User: The target is the copper A binding domain of a bacterial cytochrome oxidase subunit II, and the binder is a 93-residue minibinder.

Target sequence: MSKDPNATLKQEDTKVVRTGNKVEIWMTVIRSHFYPEQVKVKKGDHVIWHLTSLERARDATHGFALSGYNINLSIEPGKTETIEFDATQAGTYTYFCTEFCSALHLEMLGYFLVEP

Starting design: SERERAVRQLVLQLEHKAFLVENAGGDPRAVRRFRSFARRFERARRSKRAVVRLLRELRRYLGRVRVTGANAKFFKRMLQKYVDDFLRWLAQN

The predicted pose of the binder on its target:
């Protein structure tokens, strides 16, 4: 079992935590999967999203894009990237990996649900 | 099939790119082009030859399209990488 000193989260520690109108998402990215694969918030929530890659290989970069929002980023192996935004539009939105390899093995996607 | 899955992910990326350009007040011709590519890929997904042809066409378009802003430039690079990876994979499969 590898211990990456920059890793702050294991897959079993993924969670979504609400404090008032703040929603903090702790998500892992590994083997072409996002965990959790569904996140629900309310319109107007302030979202803080931590994306931790559990990959070990140097060339195992993952992408993250969220449809309907202006969000794209890369997540390097062993790193956590944090994004912060307001969920201003109700609806069902897809988050997905932009790397080709993930499309071959499994559809690497999840759903971001914004309730009215 | 693997090709059809890769096409579906590419369609998501093209629709997202169109959204990014539109949201930034960008060229509506580019928005229409990305959406047109998405529809053409969906129609062609069962034909390797058609997908290869469309990927080459998209690669040429990406090489000349101008985008502004770090986020849009980043996504363009990721889309270019995806297209190159897909073409490489198709050459072997």
């Amino acid at each position: 079992m590898s211990k990456d000193p920059n890793a702050t989260l294991k897959q079993e520690d993924t969670k979504v935590v609400r404090t008032g109108n703040k929603v903090e998402i702790w998500m892992t990215v590994i083997r072409s999967h996002f965990y959790p694969e569904q996140v629900k918030v309310k319109k107007g929530d302030h979202v803080i999203w931590h994306l931790t890659s559990l990959e070990r290989a140097r060339d195992a970069t993952h992408g993250f894009a969220l449809s309907g929002y202006n969000i794209n980023l890369s997540i390097e192996p062993g790193k956590t990237e944090t994004i912060e935004f307001d969920a201003t539009q109700a609806g069902t939105y897809t988050y997905f990996c932009t790397e080709f390899c993930s499309a071959l093995h499994l559809e690497m996607l999840g759903y971001f649900l914004v309730e009215p | 099939s693997e090709r059809e899955r890769a096409v579906r992910q590419l369609v998501l990326q093209l629709e997202h790119k169109a959204f990014l350009v539109e949201n930034a007040g960008g060229d509506p011709r580019a928005v229409r082009r990305f959406r047109s590519f998405a529809r053409r890929f969906e129609r062609a997904r069962r034909s390797k030859r058609a997908v290869v042809r469309l990927l080459r066409e998209l690669r040429r378009y990406l090489g000349r399209v101008r985008v502004t802003g770090a986020n849009a430039k980043f996504f363009k690079r990721m889309l270019q990488k995806y297209v190159d990876d897909f073409l490489r994979w198709l050459a072997q499969n």

Where does the binder sit?

Advisor: Its helices 1 and 4 cover target strands and loops around G68 to S74 and F96 to E107. All structures and binding effects here are computed predictions, not measurements.

User: The first trial changes the binder by Q9L+M78Q. Q9, in helix 1, hydrogen-bonds to the backbone of target C97 and A103; M78, in helix 4, only grazes target S74, T98 and E99. Does the fit improve?

Advisor: Yes, predicted binding improves greatly, and this becomes the working design. L9 rests on target A103, while Q78 hydrogen-bonds to target N72 and T98. An amide plausibly suits those polar neighbours, though the changes share the credit.

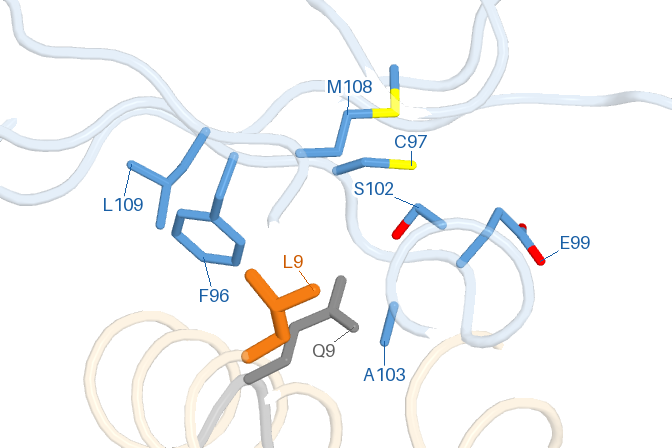
Q9L near target F96, C97 and A103, with the old side chain gray, the new one orange and target residues blue. Here and below, any dashes link polar atoms that lie close in one sampled model; a bond that most other predictions lack is treated as absent in the text.

User: F19 lies against target G68 and Y69, and W89 against target F100 and L104. Is binding lost with F19Y+W89Y?

Advisor: Yes, predicted binding declines. Both tyrosines keep those partners, and Y19 adds target N70. The smaller, more polar ring at 89 may cover its hydrophobic patch less well.

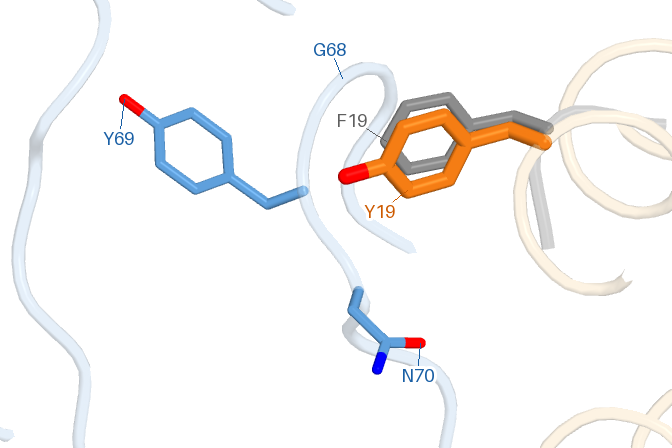
F19Y with target G68, Y69 and N70.

User: L20 touches target N70 and N72, and F74 touches target N72 and L73. With L20Y+F74L, would binding stay the same?

Advisor: No, it is predicted to decrease. Y20 touches only target N70, and L74 shifts to target L73 and S74. Both leave N72, but the cause is unclear.

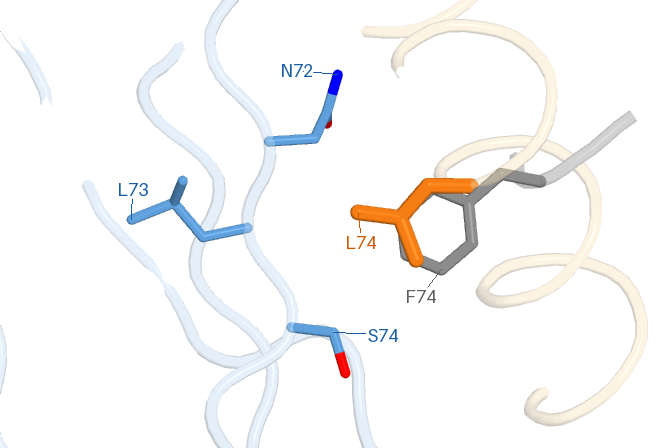
F74L with target N72, L73 and S74.

User: L12 contacts target F96. H16 contacts target A65 and F96 and hydrogen-bonds to the backbone of target I71. Which binds more tightly, L12A+H16Y or the working design?

Advisor: The working design, by a wide predicted margin. A12 and Y16 keep those contacts, and Y16 adds target S67. Alanine may cover F96 too thinly, or tyrosine may crowd the histidine's place.

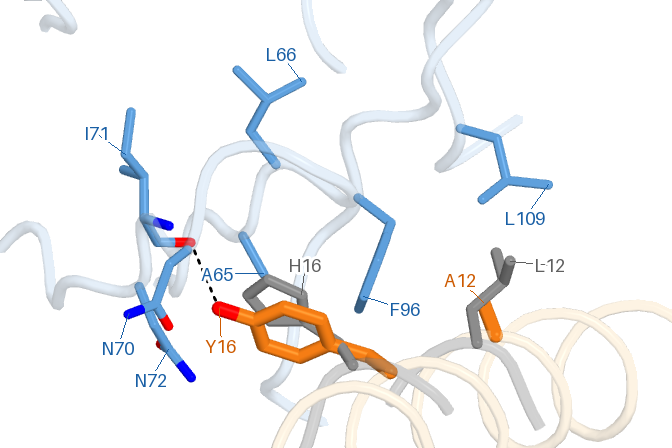
H16Y+L12A with target A65, I71 and F96.

User: H16L+W89M replaces that histidine and the tryptophan on target F100 and L104. Might it bind more poorly?

Advisor: Yes, much poorer binding is expected. No reliable bound arrangement emerges, so new contacts cannot be described. Leucine cannot make histidine's side-chain hydrogen bond, and methionine lacks tryptophan's broad face; either could matter.

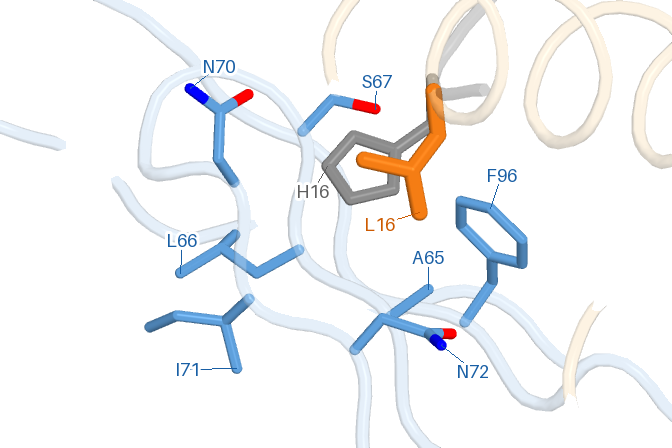
H16L with target A65, I71 and F96.

User: R5 hydrogen-bonds to the target backbone from A103 to H105, L12 touches target F96, and K81 forms a salt bridge with target E99. Is R5P+L12W+K81S favourable?

Advisor: No, the prediction is unfavourable. W12 spreads across target T94, F96 and L109, but P5 and S81 scarcely reach the target. Losing the hydrogen bonds and salt bridge probably outweighs the added packing, and proline can disturb a helix.

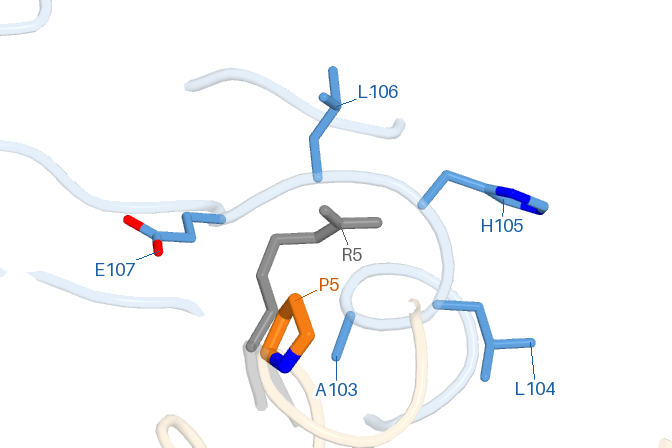
R5P with target A103, L104 and H105.

User: Q13 touches target F96 and T98, hydrogen-bonding to the latter's backbone, while K81 pairs with target E99. Does Q13F+K81R improve complementarity?

Advisor: No, modelled binding worsens sharply. R81 keeps the salt bridge and F13 the packing, but the hydrogen bonds from 13 and R5 disappear. A rigid ring at 13 may displace helix 1.

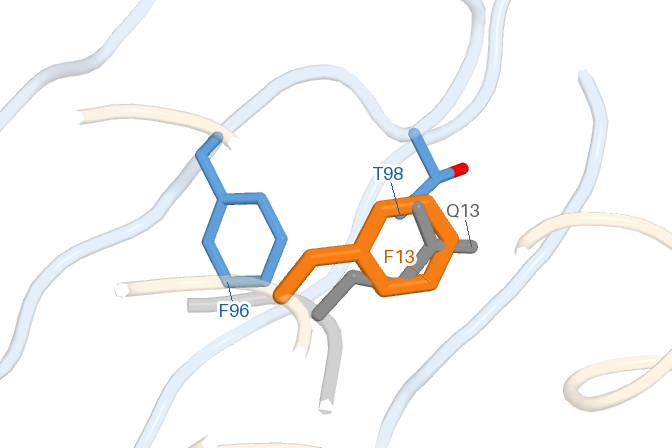
Q13F with target F96 and T98.

User: L20 and F74 both touch target N72, beside target N70 and L73 respectively. Is binding lost with L20W+F74L?

Advisor: Yes, it falls in the prediction. W20 keeps both asparagines, and L74 meets target L73 and S74. A bulky aromatic may suit this polar edge poorly, but both trials at 20 also include F74L.

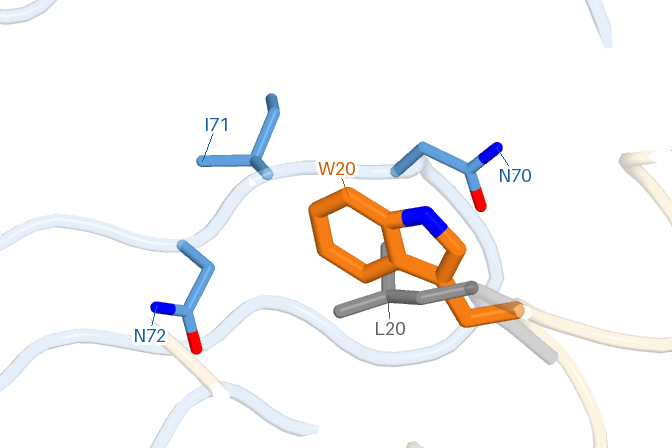
L20W with target N70, I71 and N72.

User: Q13 sits on target F96 and T98, and F19 on target G68 and Y69. Would Q13M+F19Y leave binding the same?

Advisor: No, predicted binding increases, and both changes carry forward. M13 keeps the packing without the hydrogen bond, perhaps fitting because it is flexible. Y19 now hydrogen-bonds to the backbone of target G68. This casts suspicion on W89Y in the earlier pairing with F19Y.

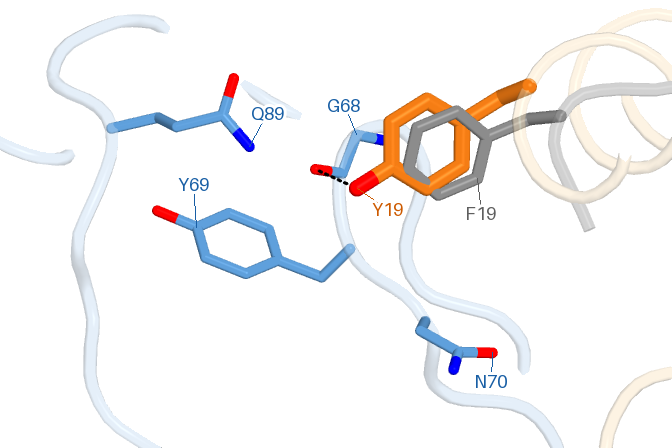
F19Y with target G68, Y69 and N70.

User: F74 now touches target L73 and S74, F75 touches target N72, and K81 pairs with target E99. Which binds more tightly, F74L+F75L+K81R or the working design?

Advisor: The variant is predicted to, and becomes the working design. L74 and R81 keep their partners, L75 adds target T98, and Q78 regains a hydrogen bond to target N72 lost in the previous trial. Smaller side chains may let helix 4 settle better. F74L and K81R look acceptable here, pointing to their partners in the earlier losses.

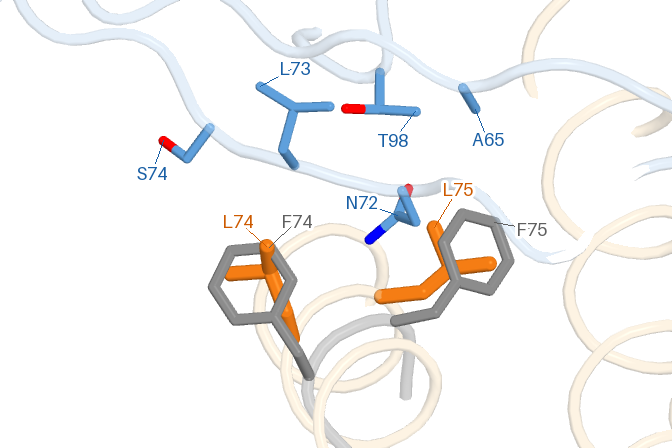
F74L+F75L with target N72, L73, S74 and T98.

User: Y82 lies against target E99 and F100, and D85 against target F100. Might Y82F+D85K bind more poorly?

Advisor: No, it is expected to bind better, and both changes are kept. The two positions retain their partners. Replacing an acid near target E99 plausibly eases repulsion, although K85 forms no salt bridge and the effect of Y82F cannot be separated.

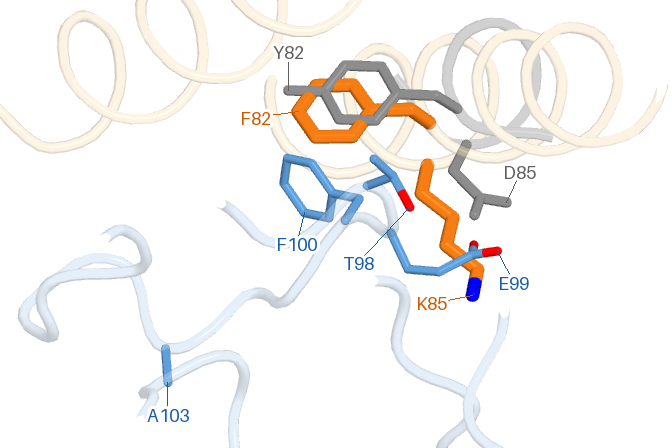
Y82F+D85K with target E99 and F100.

User: E2 touches target L104, and F82 touches target E99 and F100. Is E2D+F82W favourable?

Advisor: It is predicted to be neutral, so the working design stays. Both new residues keep the same partners, suggesting room for a larger aromatic at 82.

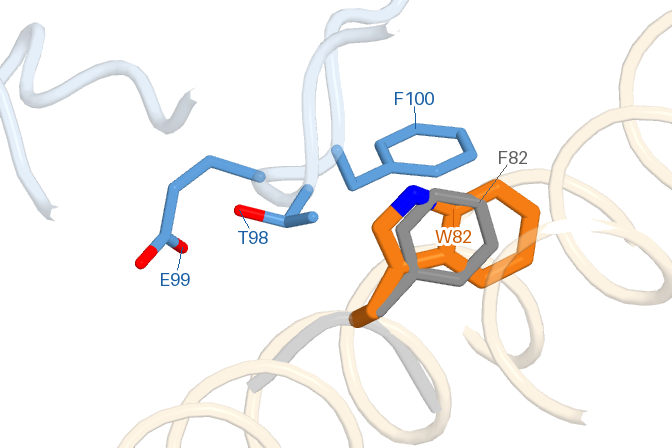
F82W with target T98, E99 and F100.

User: R5 hydrogen-bonds to the backbone of target L104. Q78 hydrogen-bonds to target N72, T98 and the L73 backbone. Does R5T+Q78I improve the fit?

Advisor: No, computed binding is far worse. T5 makes no lasting contact, and I78 merely leans on target T98. Threonine is probably too short, and isoleucine's side chain cannot hydrogen-bond, so two polar anchors go together.

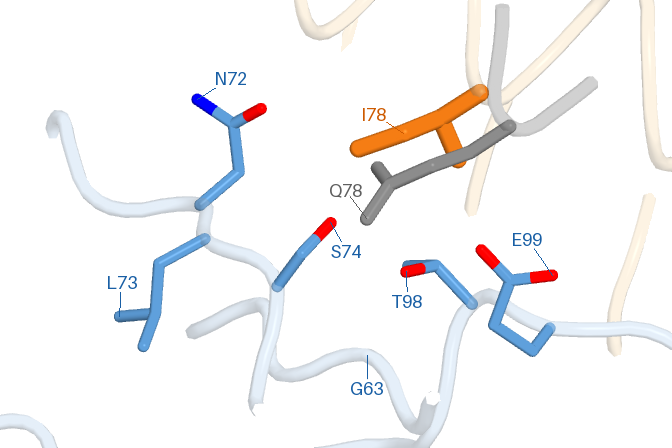
Q78I with target N72, L73 and T98.

User: L75 touches target N72 and T98, beside Q78's hydrogen bonds to them. Is binding lost with L75F+Q78K?

Advisor: Yes, the predicted decline is large. F75 keeps its partners, and K78 even adds a hydrogen bond to target S74. However, binder N71 loses backbone hydrogen bonds involving target N70 and N72. Burying a charge beside a bulkier ring may cost more than the extra bond returns.

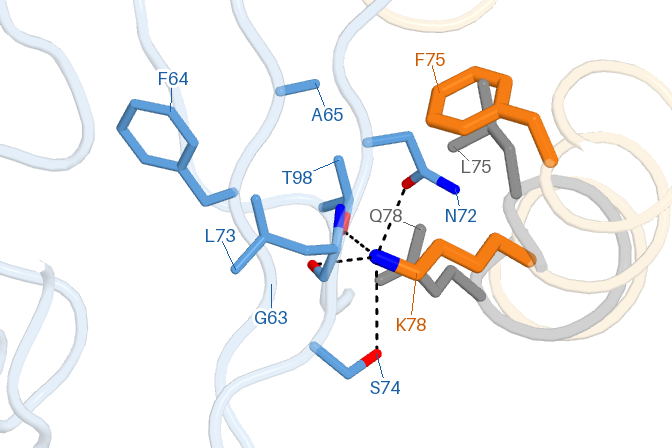
Q78K+L75F with target N72, S74 and T98.

User: L20 rests on target N70, which N23 only brushes. With L20S+N23R, would binding stay the same?

Advisor: Yes, it is predicted to stay about level, and neither change is kept. S20 hydrogen-bonds to target N70 while binder N71 stops doing so, perhaps an even trade. R23 remains marginal.

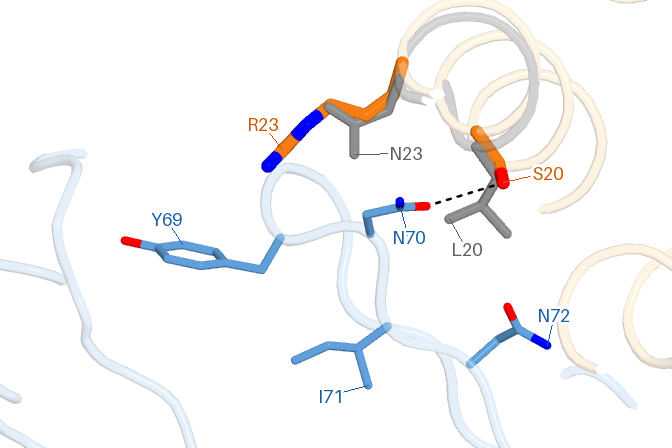
L20S+N23R with target Y69, N70 and N72.

User: L9 now contacts target M108, and F86 contacts target F100. Which binds more tightly, L9F+F86I or the working design?

Advisor: The predictions favour the working design. I86 keeps target F100, and F9 reaches target F96, L106, M108 and L109. Yet binder E2, R5 and A6 lose contacts with target L104, so the ring may lever the start of helix 1 away.

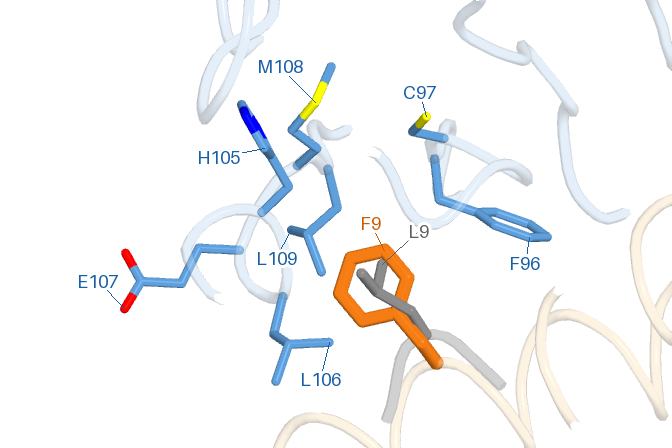
L9F with target F96, L106, M108 and L109.

User: E2 touches target L104, L74 touches target L73, and F82 touches target E99 and F100. Might E2M+L74K+F82I bind more poorly?

Advisor: Yes, far poorer binding is expected. K74 gains a hydrogen bond to target S74, but M2 hardly makes contact and I82 keeps only target F100. R5 and Q78 each lose a bond to the target backbone. The damage may be spread across both helices.

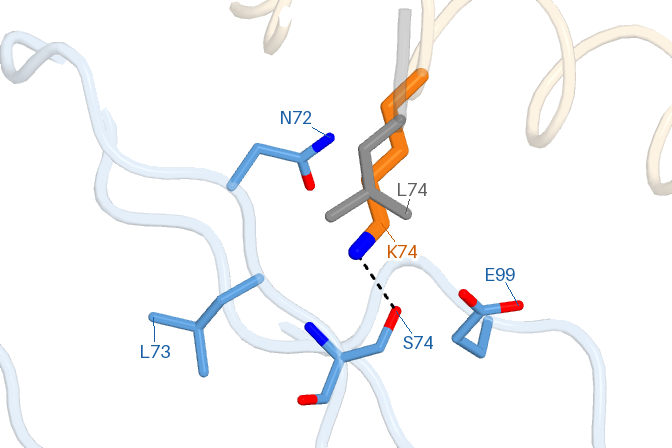
L74K with target L73, S74 and E99.

User: M13 lies on target F96 and T98, L20 on target N70, and F82 on target E99 and F100. Is M13L+L20F+F82D favourable?

Advisor: No, it is predicted to be strongly unfavourable, with no dependable bound structure. Aspartate at 82 would remove aromatic packing and put a negative charge near target E99, a plausible cause, though the other changes may contribute.

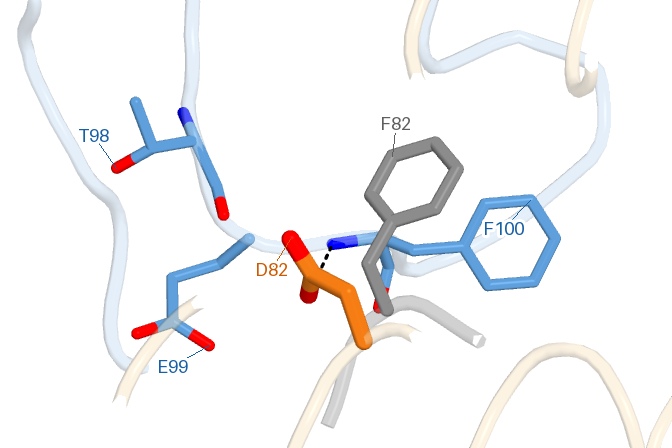
F82D with target T98, E99 and F100.

User: Which design is best overall?

Advisor: The one carrying Q9L+Q13M+F19Y+F74L+F75L+M78Q+K81R+Y82F+D85K. It is predicted to bind far better than the start, with a confidently modelled interface.

Final design: SERERAVRLLVLMLEHKAYLVENAGGDPRAVRRFRSFARRFERARRSKRAVVRLLRELRRYLGRVRVTGANAKLLKRQLQRFVDKFLRWLAQN

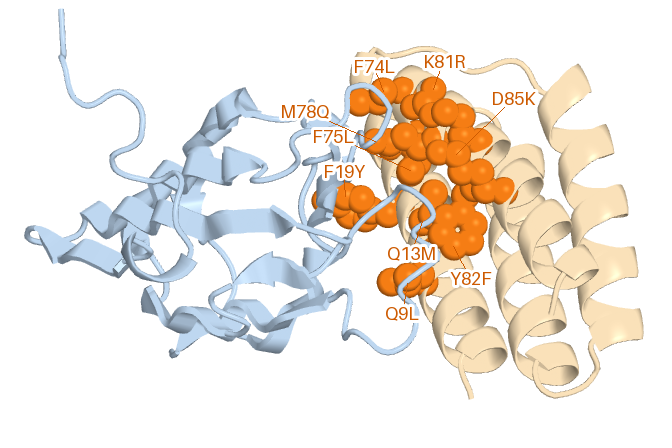
The whole final complex, with the target pale blue, the binder pale orange and side chains that differ from the start as orange spheres.

User: What does this target want from a binder?

Advisor: Since changes come in groups, single-position lessons are inferences. On helix 1, the predictions favour arginine at 5 to reach the target L104 backbone, and moderate hydrophobic side chains, L9, L12 and M13, over target M108 and F96. Histidine at 16 and tyrosine at 19 hydrogen-bond to the backbone of target I71 and G68.

On helix 4, they favour asparagine at 71 and glutamine at 78 to hydrogen-bond around target N72, with leucines at 74 and 75. Positive residues at 81 and 85 suit the neighbourhood of target E99, and aromatics at 82, 86 and 89 cover target F100.

They disfavour large rings at 9, 13 and 20, short side chains at 5, isoleucine or lysine at 78, acids near target E99, and replacing H16 or W89. Extra contacts at one position do not appear to pay when anchors elsewhere are lost.